# Designing a minibinder against a bacterial 7-cyano-7-deazaguanine reductase

The target is a bacterial NADPH-dependent 7-cyano-7-deazaguanine reductase.

Target sequence: MDFTETPSADQLETFPNPKPGRDYSIEIICPEFTSVCPKTGQPDYGTIVFTYTPGEKCVELKSLKLYLQRFRNQGIFYEQVTNRLLDDFVEASQPVRCVVVSKWTPRGGISTNVTASYTAEQTRPG

Starting binder sequence: GLVNGELLKEYKTEQGRYDIAIRFYREKKRLAAEIEIYDPEEDEDLFEAAVGGRKNMSFEEAKNRAVSELNDAAKILGIEVDLSFLNQ

The predicted pose of the binder on its target:
């Protein structure tokens, strides 16, 4: 397993949604996320929560785990990585809605949570 | 760097005191971009990250993604970036 590969949206595997058109929500809690703080070079630790209503596809969880692990050496800001995760998840799965929340361990007594959200433009079938 | 692969193209510029680089690699079957903002006076990276493209992504699409990552980091850092260096 090559954990040094650059993270990319097409590493996220999907499978068919068993109930397309059903308005249901999937919450994926990923408590072991790490990246590098650009300012200090020290690891940042966080929990990433994906909450989505699937369209035609659901995200396969092993591929998501491996995709997230590839960020461990990325010197990227909390705000930037949270939005990158949303964009890649949306590109891979094309959900009806998706929210990504990142919850970072405290630094200097301050905890940061970042929320990014996406809603697809809905088109009614004819 | 962050990317294991064949270096295809490197774009570098200086913006004020900062050195900025975007490097494109062939990593297996996809393009990957590394973006770096470096402060030579403090000898430190202010930003160093990479983004992988999808298979069959064009070079122009990969360039646009790298620019987006650079612009986001630059805004956070308060650095203006003239993107004309990418027209080489």
């Amino acid at each position: 397993m090559d954990f040094t590969e650059t993270p990319s949206a097409d590493q996220l595997e999907t499978f068919p949604n068993p109930k397309p058109g059903r308005d249901y929500s999937i919450e994926i809690i990923c408590p072991e996320f790490t990246s590098v703080c650009p300012k200090t070079g020290q690891p940042d630790y966080g929990t990433i929560v994906f909450t989505y209503t699937p369209g035609e596809k659901c995200v396969e969880l092993k591929s998501l785990k491996l995709y997230l692990q590839r960020f461990r050496n990325q010197g990227i800001f909390y705000e930037q990585v949270t939005n990158r995760l949303l964009d890649d998840f949306v590109e891979a799965s094309q959900p009806v809605r998706c929210v990504v929340v990142s919850k970072w361990t405290p630094r200097g007594g301050i905890s940061t949570n970042v929320t990014a959200s996406y809603t697809a433009e809905q088109t009614r079938p004819g | 760097g962050l990317v294991n692969g064949e270096l295809l193209k490197e774009y570098k510029t200086e913006q004020g005191r900062y050195d900025i680089a975007i490097r494109f690699y062939r990593e297996k079957k996809r393009l990957a971009a590394e973006i770096e903002i470096y402060d030579p006076e403090e000898d430190e990276d202010l930003f160093e990250a990479a983004v992988g493209g999808r298979k069959n992504m064009s070079f122009e699409e990969a360039k646009n993604r790298a620019v987006s990552e650079l612009n986001d980091a630059a805004k956070i850092l308060g650095i203006e970036v003239d993107l004309s260096f990418l027209n080489q």

All structures and binding effects described here are computed predictions, not measurements.

## Round 1: A50V and R54E

For binding to the target, A50V with R54E is predicted to be very harmful, so the starting design remains the template. In it, the backbone of binder A50, in strand 4, hydrogen-bonds to target Q74 and R84, while the loop residue R54 rests against target D10. The variant cannot be placed reliably. Valine may crowd the strand, or glutamate may repel D10.

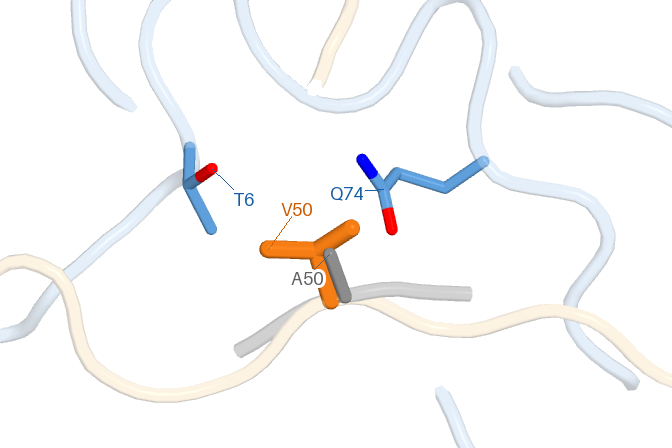
A50V near target T6 and Q74, with the variant laid onto the earlier pose, the old side chain gray, the new one orange and target residues blue. Each close-up shows one of several predicted models, with close polar atoms joined by dashes; the text counts only contacts that most of the models share.

## Round 2: E27D and E48I

Carrying E27D and E48I, the design is probably a weaker binder than the template, and both changes are dropped. Binder E27, in strand 2, hydrogen-bonds to target T6 and lies against E5 despite their like charges. Binder E48, in strand 4, forms a backbone-to-backbone hydrogen bond with target G75. The variant's position is too uncertain to show what becomes of these contacts.

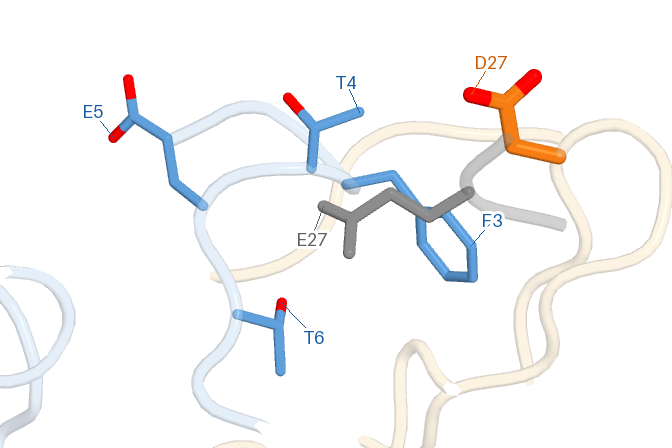
E27D beside target F3, T4, E5 and T6.

## Round 3: E48I and R54K

The variant with E48I and R54K reduces predicted binding, and the template stays. Again no dependable complex emerges. Lysine preserves the positive charge near target D10, so charge alone does not rescue this pair. E48I is common to this setback and the previous one, which makes it a suspect without isolating it.

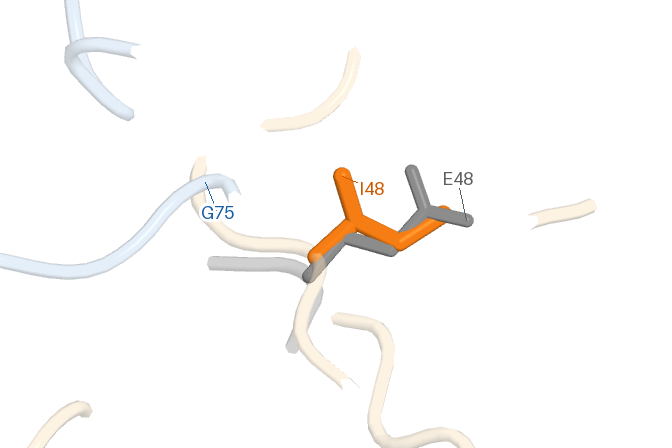
E48I beside target G75.

## Round 4: F47V and E48Q

For modelled binding, F47V with E48Q is highly beneficial, and this variant becomes the template. In strand 4, binder F47 lay against target I76, F77 and Q80; the smaller valine sits against P38 and F77. Binder Q48 keeps the backbone bond to target G75 while shedding a negative charge. Binder L2 gains contact with target Q74, while binder K55 and D72 lose target D10 and Q80, respectively.

Valine suits a strand and may fit the nonpolar surface of P38 and F77 better than a bulky ring does. The gain, however, belongs to the pair.

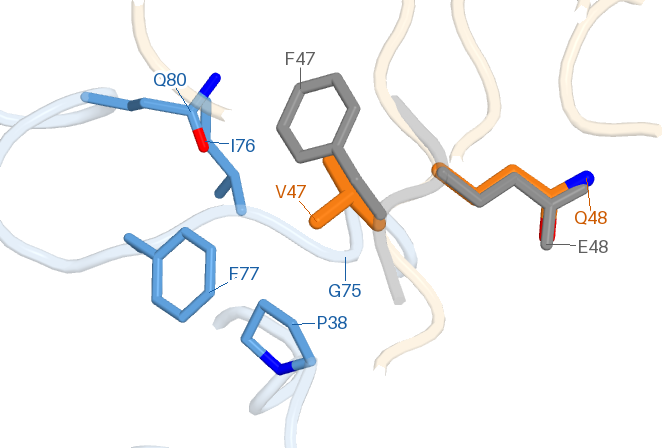
F47V and E48Q among target P38, G75, I76, F77 and Q80.

## Round 5: L2I and L46A

With L2I and L46A, the design is probably a weaker binder than the template and is set aside. The binder's loop residue L2 touches target N73 and Q74, but isoleucine reaches only Q74. Position 46, also in a loop, merely grazes the target with either side chain. Binder K55 regains its bond to target D10, but V47 loses its contact with target P38. Looser nonpolar packing may explain the decline.

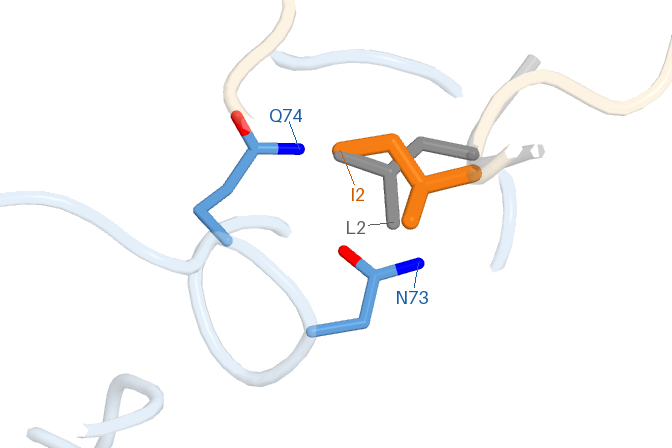
L2I beside target N73 and Q74.

## Round 6: D45G and L46A

What D45G with L46A does to predicted binding is improve it, and both enter the template. Binder D45 only brushed target P38, whereas glycine skims the stretch from P38 to G41. Binder A46 now makes a backbone-to-backbone hydrogen bond with P38, and binder E44 settles against target T40.

L46A did not produce that bond in round 5. Glycine's small size and backbone freedom plausibly let the loop approach, although D45G is not tested alone.

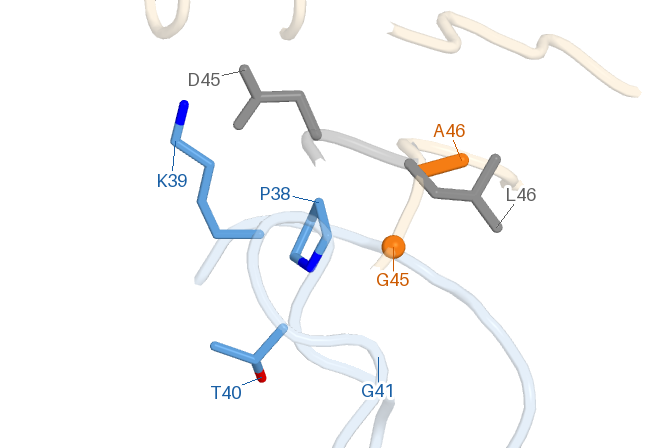
D45G and L46A beside target P38, K39, T40 and G41, with the old binder laid onto the new pose.

## Round 7: V47T and Q48I

For binding, V47T with Q48I is expected to be very harmful, and neither is kept. Threonine resembles valine in shape but is polar, and it only grazes target P38 and G75. Binder I48 takes over the contact with target P38 and F77, and its backbone bond to G75 disappears. The binder's loop contacts from E44 to T40 and from A46 to P38 go too, though G53 gains a bond to target S8.

Strand 4 appears to shift. Even a backbone hydrogen bond can depend on the side chains that position it.

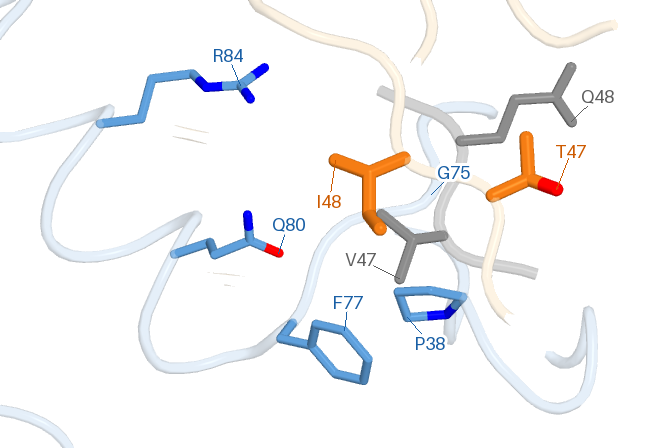
Q48I and V47T among target P38, G75, F77, Q80 and R84.

## Round 8: E27D and Q48M

Carrying E27D and Q48M, the design is probably a far weaker binder, so the template stands. The shorter binder D27 loses the hydrogen bonds to target T6 and only brushes T4 through T6. Binder M48 loses the backbone bond to target G75, and binder R54 leaves target D10. As with isoleucine, a nonpolar residue at 48 accompanies a setback, though either change could contribute.

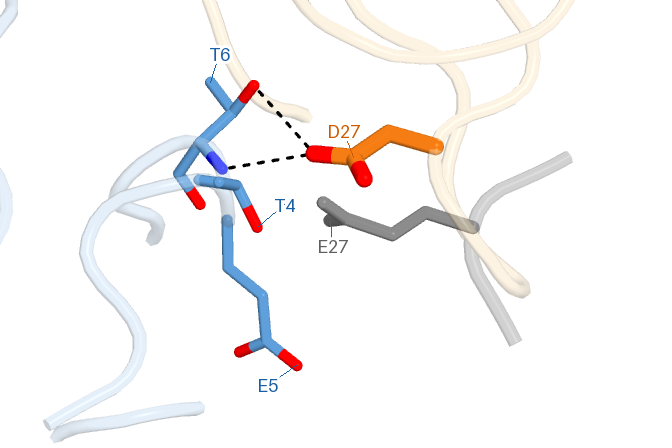
E27D beside target T4, E5 and T6.

## Round 9: G45N and I76V

The variant with G45N and I76V sharply reduces predicted binding and is discarded. In helix 1, binder V76 still touches target F77, as isoleucine did. Binder N45, however, brushes only target P38, and binder E44, A46 and V47 lose their contacts with target T40 and P38. New contacts from binder G53 to target S8 and binder E69 to target R84 do not compensate. The losses cluster around position 45, suggesting that a side chain there holds the loop away.

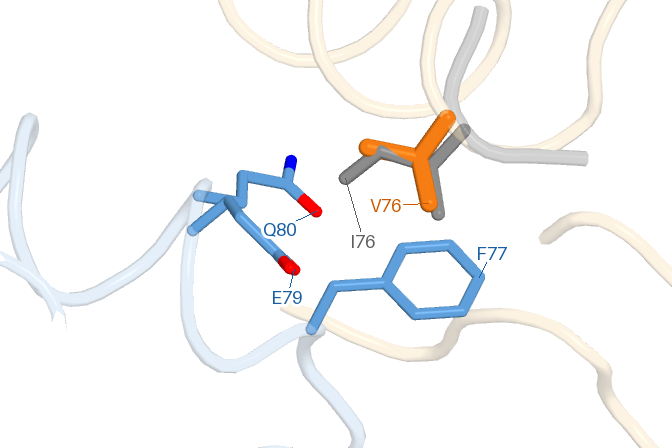
I76V beside target F77, E79 and Q80.

## Round 10: R54H and I76K

For computed binding, R54H with I76K is very harmful, and the template is retained. By now binder R54 lies against target D10 and forms a salt bridge with E91. Histidine is shorter and mostly uncharged, while lysine at binder position 76 would bring a charge to the aromatic ring of target F77. Both are plausible costs, but the variant has no trustworthy placement to confirm either.

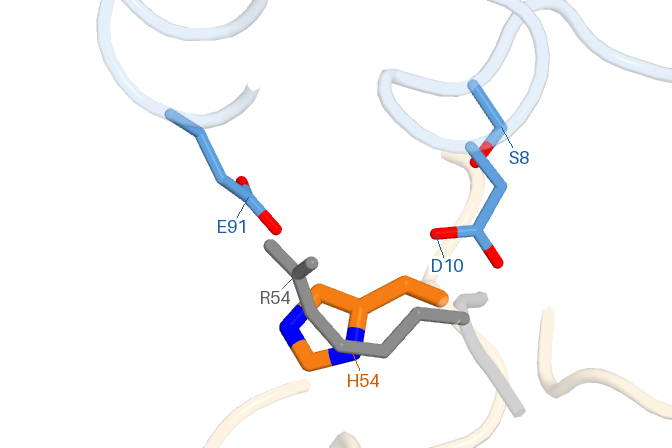
R54H near target S8, D10 and E91.

## Round 11: R54D and I76A

With R54D and I76A, the design is probably a much weaker binder than the template, and it is not kept. Its bound position is unresolved. Binder D54 would face the like charges of target D10 and E91, and binder A76 would offer little surface to target F77. Either could account for the loss.

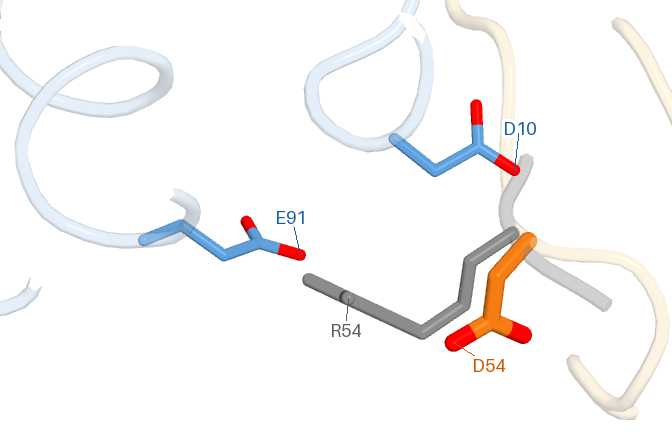
R54D near target D10 and E91, with the variant laid onto the earlier pose.

## Round 12: A32V and E44A

What A32V with E44A does to predicted binding is improve it, making this the new template. Binder V32, in strand 3, keeps alanine's contact with target T6 and offers more nonpolar surface. Binder A44 still rests against target T40, so that contact does not need glutamate.

Elsewhere, binder A50 gains target T6, G53 bonds to target S8, and R54 forms a salt bridge with target D88. Binder V51 and E69 lose target R84, and binder G52 loses its backbone bond to target P7. Snugger packing around T6 may help, but these mixed shifts give no clear cause.

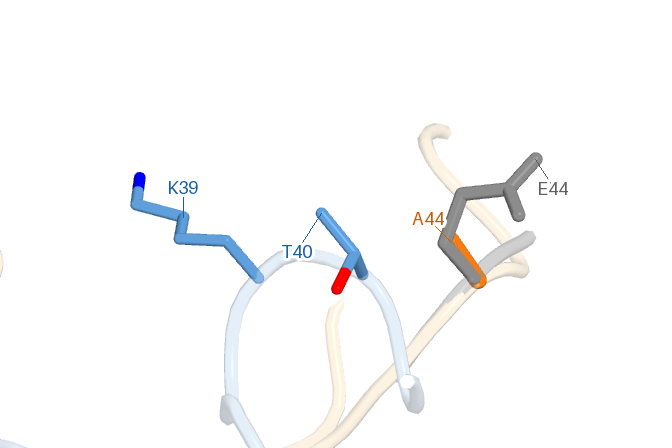
E44A beside target K39 and T40.

## Round 13: E27D and I76V

For predicted binding, E27D with I76V is essentially inconsequential, and the template stays. Binder D27 trades target E5 and T6 for T4, while binder V76 keeps target F77. Binder K28 swaps a salt bridge with target D2 for a bond to the F3 backbone. Binder R30 gains target T4 and E69 regains target R84, but G52 and G53 lose target S8.

Both changes can evidently be tolerated here. That shifts suspicion toward their earlier partners, E48I, Q48M and G45N, although the templates differed.

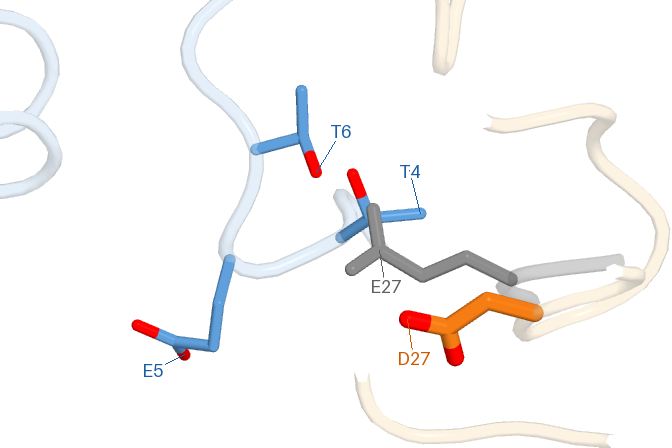
E27D near target T4, E5 and T6.

## Round 14: G45F and E69L

Carrying G45F and E69L, the design is probably a far weaker binder than the template, and both are dropped. No reliable complex is found. Binder G45 skims target C37 through G41, where a phenylalanine ring may not fit. Binder E69, in helix 1, hydrogen-bonds to target Q80 through both backbone and side chain, and leucine cannot supply the side-chain bond.

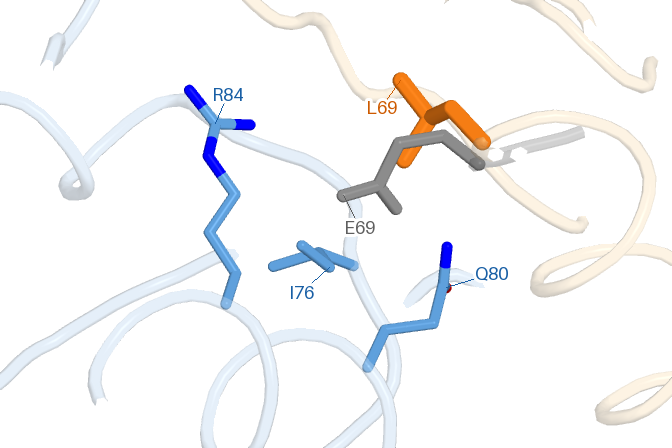
E69L near target I76, Q80 and R84, with the variant laid onto the earlier pose.

## Round 15: E27M and E69R

The variant with E27M and E69R greatly reduces expected binding, leaving the template in place. Its placement is doubtful, so only chemistry offers clues. Methionine is a poor substitute for binder E27 in hydrogen-bonding to target T6. Arginine at binder position 69 would put a positive charge near target R84, which glutamate pairs with in some models.

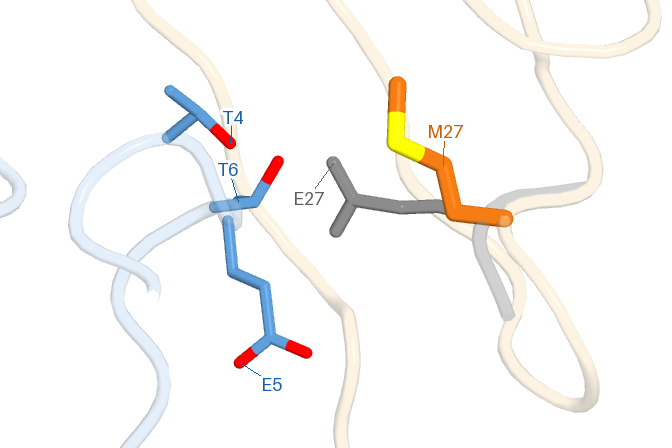
E27M near target T4, E5 and T6, with the variant laid onto the earlier pose.

## Round 16: I76H and L77I

For binding, I76H with L77I is predicted to be very harmful, and neither is adopted. Both binder helix positions still touch target F77, and H76 adds a hydrogen bond to target E79. Binder R30 gains target S8 and E69 gains target R84, while R54 loses target D10 and D88. A poorer nonpolar fit around F77 or the loosening of R54 may be responsible. Added hydrogen bonds do not guarantee a better design.

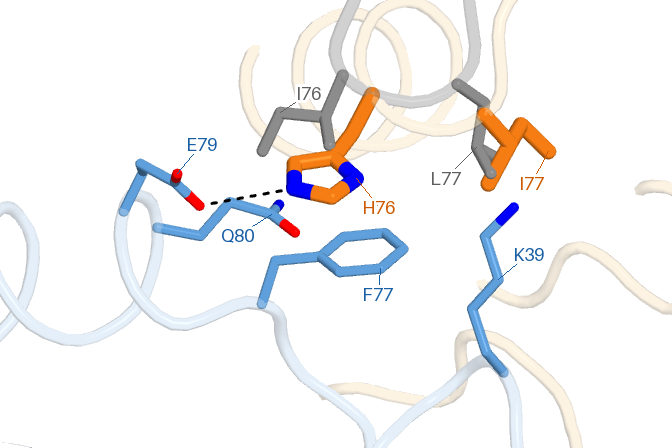
I76H and L77I beside target K39, F77, E79 and Q80.

## The resulting design

The best design is the template from round 12, carrying A32V, E44A, D45G, L46A, F47V and E48Q. It is predicted to bind far better than the start, and its interface is modelled with confidence.

Final binder sequence: GLVNGELLKEYKTEQGRYDIAIRFYREKKRLVAEIEIYDPEEDAGAVQAAVGGRKNMSFEEAKNRAVSELNDAAKILGIEVDLSFLNQ

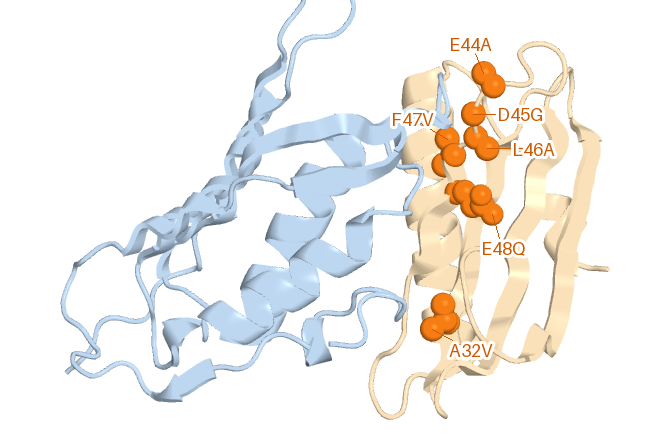
The whole final complex, with the target pale blue, the binder pale orange and side chains that differ from the start as orange spheres.

## What this target wants from a binder

The predictions favor close backbone contact with the target's loops: binder A46 bonds to P38, Q48 to G75, A50 to Q74, and G52 and G53 to S8. Glycine at binder position 45, small residues at 44 and 46, and glutamine at 48 appear to support this fit.

They also favor nonpolar cover for target F77 from binder V47, I76 and L77, with valine tolerated at 76. Binder V32 rests against target T6, and binder L2 against target N73 and Q74.

Among charged residues, the models favor arginine at binder position 54, facing target D10, D88 and E91, and glutamate at 69, bonding to target Q80. Binder K28 and R30 pair with the acidic target residues D2, E5 and D10. Binder E27 bonds to target T6, though aspartate can be accommodated.

The predictions disfavor side chains at binder position 45, nonpolar residues at 48, polar ones at 47 or 76, and replacements of R54 or E69. Because every change came with a partner, these preferences are inferred from pairs.